# A nanobody against a DUF167 domain-containing protein

The starting design is a nanobody that lays CDR3 along a strand of its target, a DUF167 domain-containing protein, with CDR1 and CDR2 contacting the neighboring surface. The structures and binding effects here are a prediction model's best guesses, and none has been measured.

Target: MGDDSVNVACKVTPNARRSEIIGWGADEQGRRVLLVKLAAPALEGKANKELVRFLAEWLGCAKGEVSLLRGDTSRTKLLQVPATAQERLQEV

Starting nanobody: QVQLVESGGGLVQVGGSLRLSCVVSGSSLEDNDVGWYRQAPGKRREMVADINVLGKTTYAGSVKGRFTISRDNAKKTSYLQMNNVKPEDTGVYYCRLRFLGLYWGQGTQVTVSS

Structure prediction before any mutation:
Amino acid sequence: MGDDSVNVACKVTPNARRSEIIGWGADEQGRRVLLVKLAAPALEGKANKELVRFLAEWLGCAKGEVSLLRGDTSRTKLLQVPATAQERLQEV
Amino acid sequence: QVQLVESGGGLVQVGGSLRLSCVVSGSSLEDNDVGWYRQAPGKRREMVADINVLGKTTYAGSVKGRFTISRDNAKKTSYLQMNNVKPEDTGVYYCRLRFLGLYWGQGTQVTVSS
């Protein structure tokens, strides 16, 4: 259900040893973003796949429940995730 | 703090028109899907219209062709244009945001009189 999801912005850093949630930060416009390191190359398609995979794993949900809405070629990406992610995001 | 303030409600005659506004502060409107919902007395709150981050609109079947949702990201405002209103459109109308959480406005009353 569309009403059972929330949007979250992530700023990604590729080429990390392991994928991990770093914490909250701001993008160049001051927008609140989740800072995420990804164990994937700087190639946008690979980083996008790893972001979706990693967030789904971290949230404990299926990859199909995580959608990239915007930012295919950008380091700042907007995703839609299950609404239950609110609690997890507040714990960061 | 995220704040949503609906306005533009009131009394409108059957067949008339009304435009509702939802002004947002404390959140990035461009990162939100904006939803408009309504609740009539004794009924569950129901979706009326949604506009996603890419501008794609979705409408409940009961309002399709009569209502139009829009957004102005620069003014941090979403609009719901209600045309050809019917008695069943009576209710409290709410806007909803979903960036970094689910947020609701206080609502604005629309009353359709015959």

Numbering is sequential along each chain, not an antibody scheme. The binder's R98 and L100 make backbone hydrogen bonds with target N7, while its F99, L100 and L102 supply nonpolar contacts. Binder R96 and R98 pair with target D3, and binder D31 with target R31 and R70. In CDR2, V53 rests against target L69 and L78.

## CDR1 and the center of CDR3

With D31S+N32E, predicted affinity falls sharply, and the model no longer places the binder reliably. Serine cannot keep D31's salt bridges to target R31 and R70, and glutamate adds charge where N32 only grazes target N7. Either could be responsible.

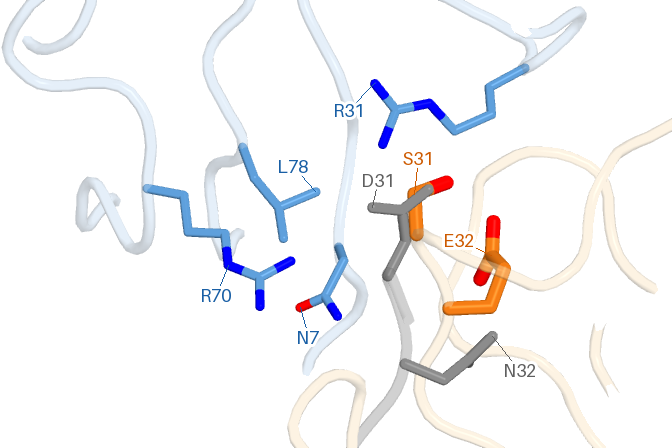
D31S+N32E near target N7, R31, R70 and L78, with old side chains gray, new ones orange and target residues blue. These views use one predicted model apiece and draw its polar contacts as dashes; the text counts only contacts that most of the models share.

N32S+L100K is predicted to be very harmful, leaving no dependable pose. L100 nestles against target V8, W24 and R32, a plausibly poor home for a positive charge, though N32S may contribute.

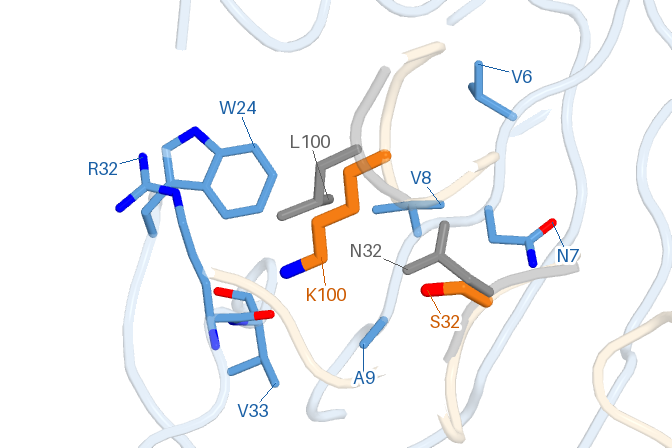
N32S+L100K overlaid on the earlier pose, near target N7, V8, W24 and R32.

For V53I+F99W, predicted affinity decreases steeply and the placement becomes uncertain. Both mutations enlarge residues already touching the target, with F99 lying over target N7, V8, A9 and L78. Crowding is possible at either site.

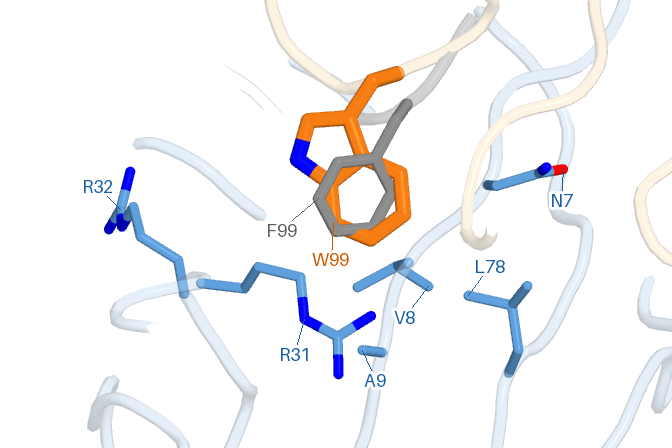
F99W beside target N7, V8, A9 and L78.

## CDR3 along the target's N-terminal stretch

R96I alone brings a large fall in predicted affinity, with no trustworthy complex. Isoleucine cannot replace the salt bridge to target D3, which suggests this acidic loop needs a polar partner.

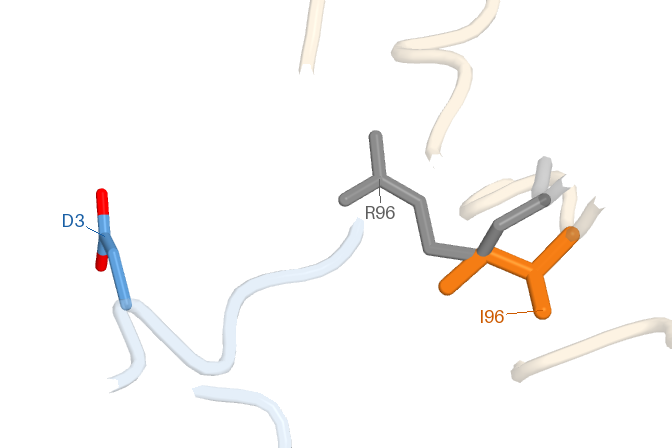
R96I beside target D3.

R98Y is also predicted to be strongly harmful, and the pose is unresolved. R98 pairs with target D3 and hydrogen-bonds to target G2 and S5. A rigid aromatic ring may fit badly in this polar space beside the strand.

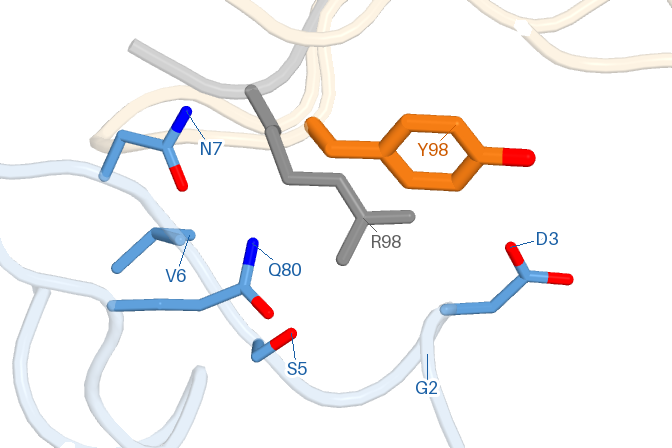
R98Y overlaid on the earlier pose, near target G2, D3, S5, V6 and N7.

With G101H+L102F, predicted affinity rises, and this becomes the working design. H101 lightly brushes target Q86 and Q90. F102 keeps the leucine's contact with target V6 and adds D4 and A83, while the backbone hydrogen bond to target Q86 goes. Binder R96 and R98 now pair with target D4. The ring's broader coverage may explain the gain, but neither mutation is tested alone.

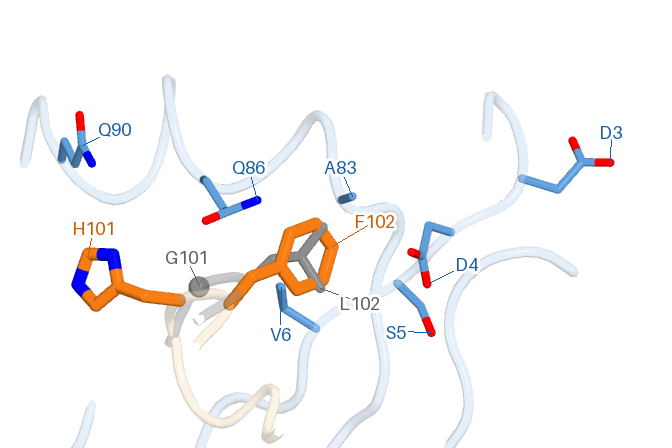
G101H+L102F near target D4, V6, A83, Q86 and Q90.

## Across the target's strands

N32E+L54I makes predicted affinity fall far below the working design's, without a credible pose. N32 and L54 only skim target N7 and L69, respectively, so the contacts don't explain the loss.

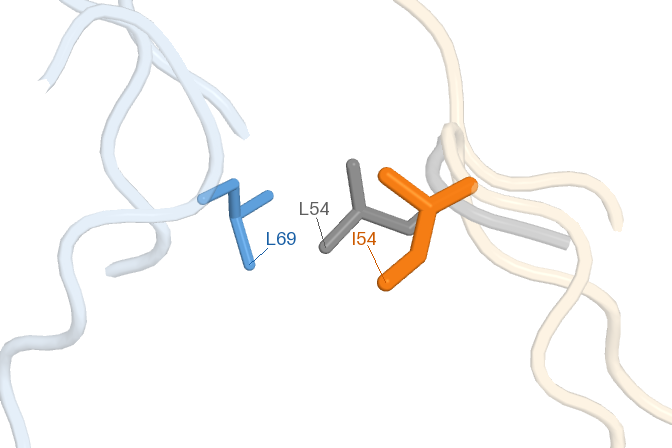
L54I overlaid on the earlier pose, beside target L69.

Predicted affinity decreases greatly with D31G+L100D, and no convincing complex forms. Glycine removes the side chain that meets target R31 and R70, while aspartate puts charge against target V8 and W24. Both are plausible costs.

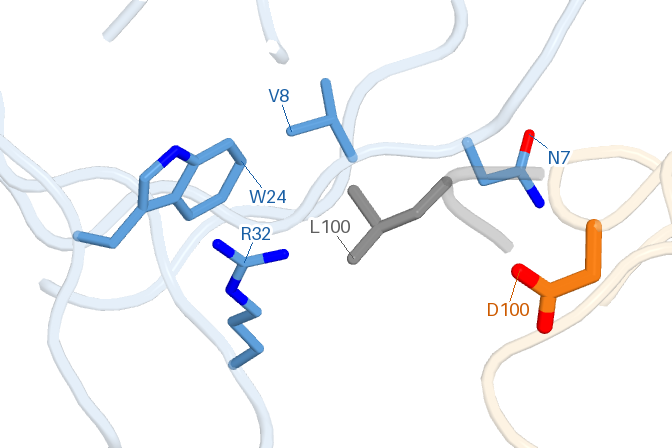
L100D overlaid on the earlier pose, near target N7, V8, W24 and R32.

D33L+V53I is predicted to be very harmful, with the binder's position left in doubt. Leucine cannot make D33's hydrogen bonds to target N7 and Q80, and isoleucine adds bulk against target L69 and L78.

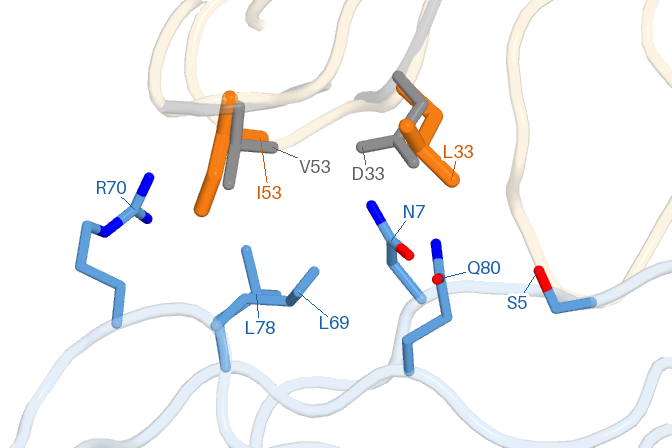
D33L+V53I overlaid on the earlier pose, near target N7, L69, L78 and Q80.

For V53I+R98Q, predicted affinity again falls steeply, and no reliable pose emerges. Glutamine can hydrogen-bond but gives up R98's salt bridge to target D4. Every design containing V53I has fared badly, so glutamine cannot be blamed with any certainty.

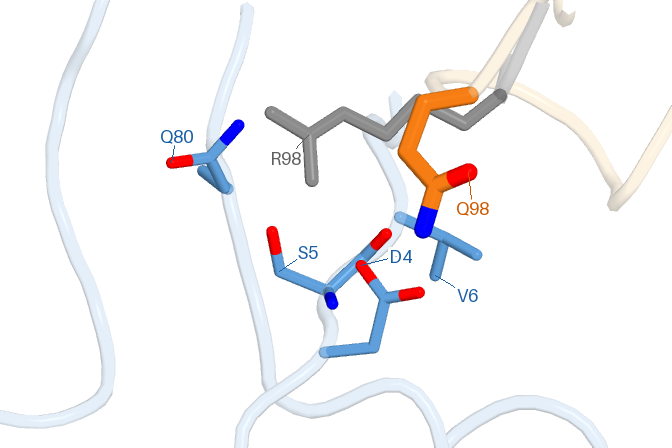
R98Q overlaid on the earlier pose, near target D4, S5 and V6.

R96Y causes a large decrease in predicted affinity and unsettles the placement. It removes the charge that now pairs with target D4. Together with R96I, this suggests that arginine's charge and reach suit the acidic loop.

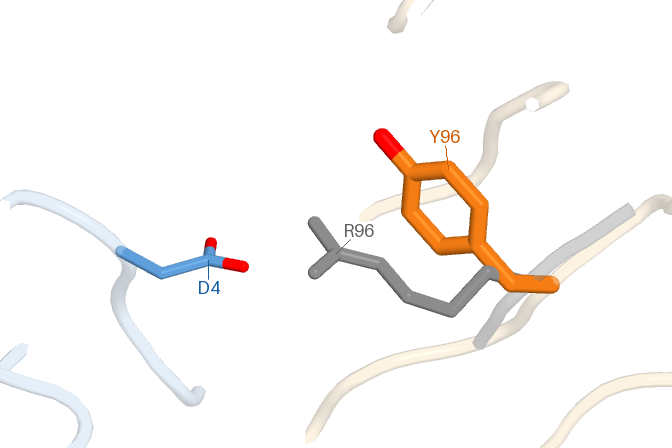
R96Y overlaid on the earlier pose, beside target D4.

L100W is predicted to be highly harmful, and the model finds no secure fit. Tryptophan is hydrophobic but much larger than leucine, so the site formed by target V8, W24 and R32 probably selects for shape as well.

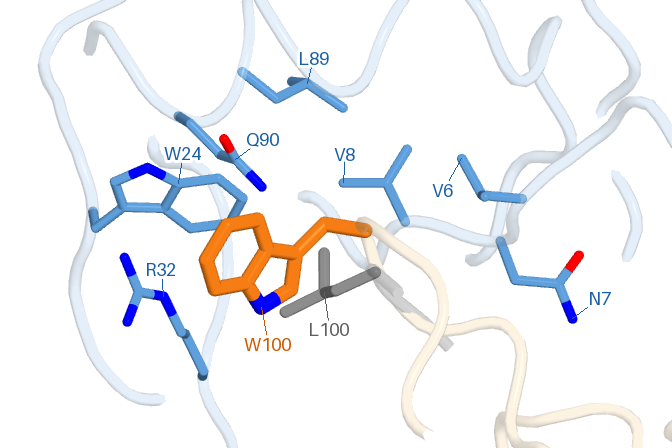
L100W near target N7, V8, W24 and R32.

With D33L by itself, predicted affinity falls sharply and the pose is again unreliable. This mutation is damaging even without V53I, likely because the amides of target N7 and Q80 lose their hydrogen-bond partner.

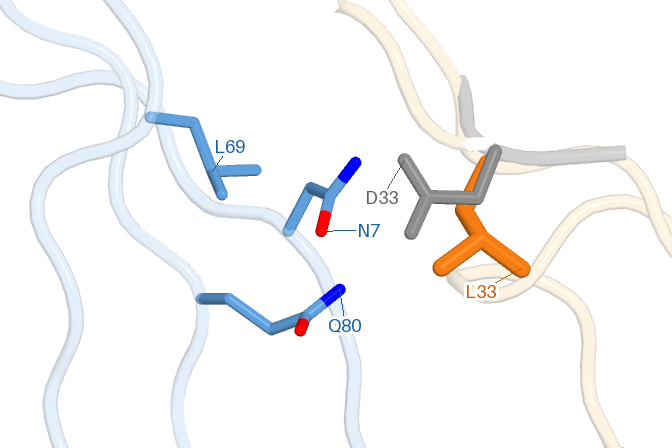
D33L overlaid on the earlier pose, near target N7, L69 and Q80.

## The target's arginines and the CDR3 contact strip

E30D increases predicted affinity and joins the working design. The shorter residue keeps the backbone hydrogen bond to target R70, and neighboring binder D31 regains a contact with target L78 that lapsed with G101H+L102F. CDR1 may settle better, though the contacts say little more.

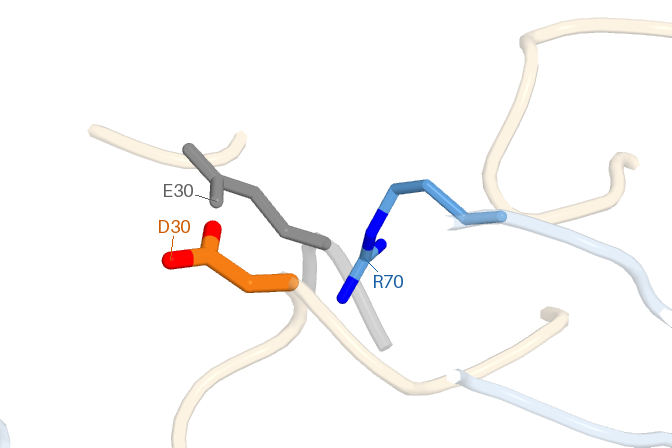
E30D beside target R70.

D31L+R98N is predicted to be helpful, and both mutations are carried forward. L31 keeps the backbone hydrogen bond to target N7 and lies against target R31 and L78. Binder D30 takes over the salt bridges to target R31 and R70, and binder S28 gains a hydrogen bond to that R31. N98 preserves the backbone pairing, hydrogen-bonds to the backbone of target S5 and adds a hydrogen bond to target N7.

The credit cannot be divided, but neither original charge is indispensable in this setting. Leucine may offer packing that serine and glycine cannot, and compact asparagine may fit the strand better than tyrosine.

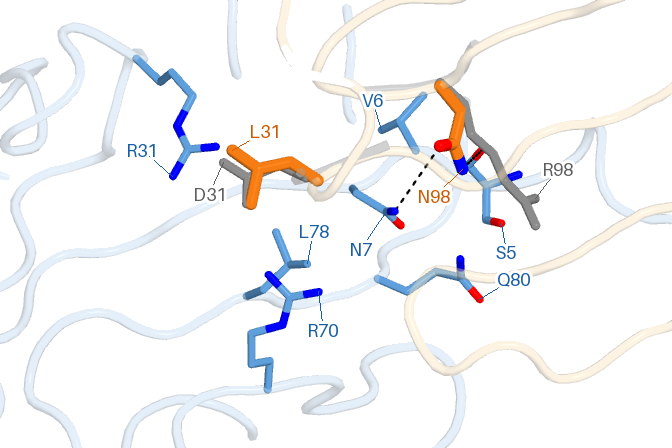
D31L+R98N near target S5, V6, N7, R31, R70 and L78.

With L54M+F99L, predicted affinity decreases, so the working design stands. M54 makes only glancing contact with target L69 and R70. L99 still meets target N7 but loses V8 and A9, and binder S28 loses its hydrogen bond. Reduced coverage of the strand is a likely cause, though F99L is not isolated.

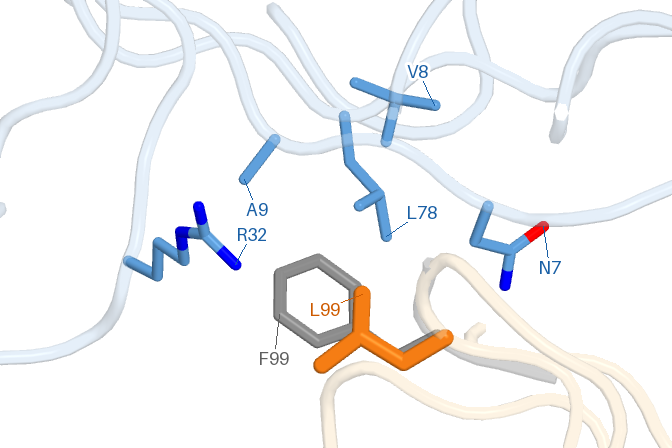
F99L beside target N7, V8 and A9.

D30E+F102R is predicted to be harmful and is not kept. E30 retains the salt bridge to target R31 but not to R70, and binder S28's hydrogen bond becomes a simple contact. R102 gains a salt bridge to target D4 and a backbone hydrogen bond to Q86, but leaves S5 and V6. Those gains apparently fail to offset the combined losses.

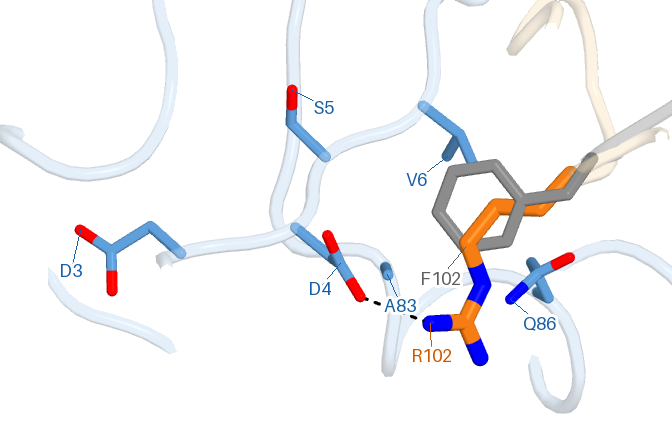
F102R near target D4, S5, V6, A83 and Q86.

## The whole interface

The best design carries E30D+D31L+R98N+G101H+L102F. Its predicted affinity is far higher than the starting design's, and its interface is modelled with confidence.

Final nanobody: QVQLVESGGGLVQVGGSLRLSCVVSGSSLDLNDVGWYRQAPGKRREMVADINVLGKTTYAGSVKGRFTISRDNAKKTSYLQMNNVKPEDTGVYYCRLNFLHFYWGQGTQVTVSS

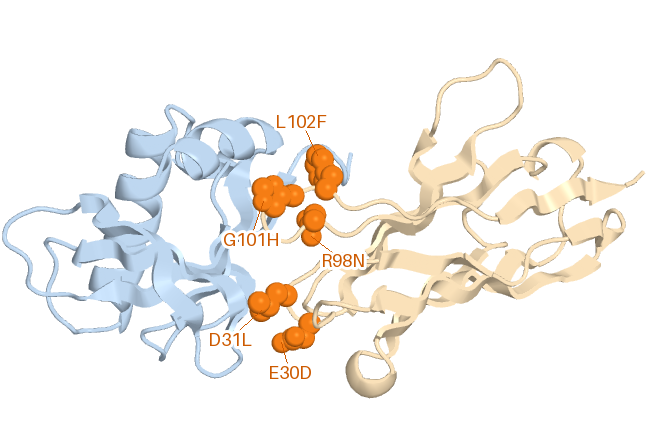
The final complex, with the target pale blue, the binder pale orange and side chains that differ from the start as orange spheres.

The predictions favor a CDR3 whose backbone pairs with target N7 through binder positions 98 and 100. Around that pairing, they favor a small polar residue at 98, phenylalanine at 99 over target V8 and A9, and leucine at 100 against target W24. Phenylalanine at 102 covers target V6 and A83, with histidine at 101 against target Q90. Binder R96 should remain facing the acidic loop, where it ends up hydrogen-bonded to the backbone of target D3.

In CDR1, they favor aspartate at 30 for target R31 and R70, leucine at 31 against target L78, and aspartate at 33 for target N7 and Q80.

The clearest changes to avoid are isoleucine or tyrosine at 96, tyrosine at 98, tryptophan at 100 and leucine at 33. Charge at 100, a different size at 99, V53I and N32E also look unfavorable, but each is seen only alongside another mutation.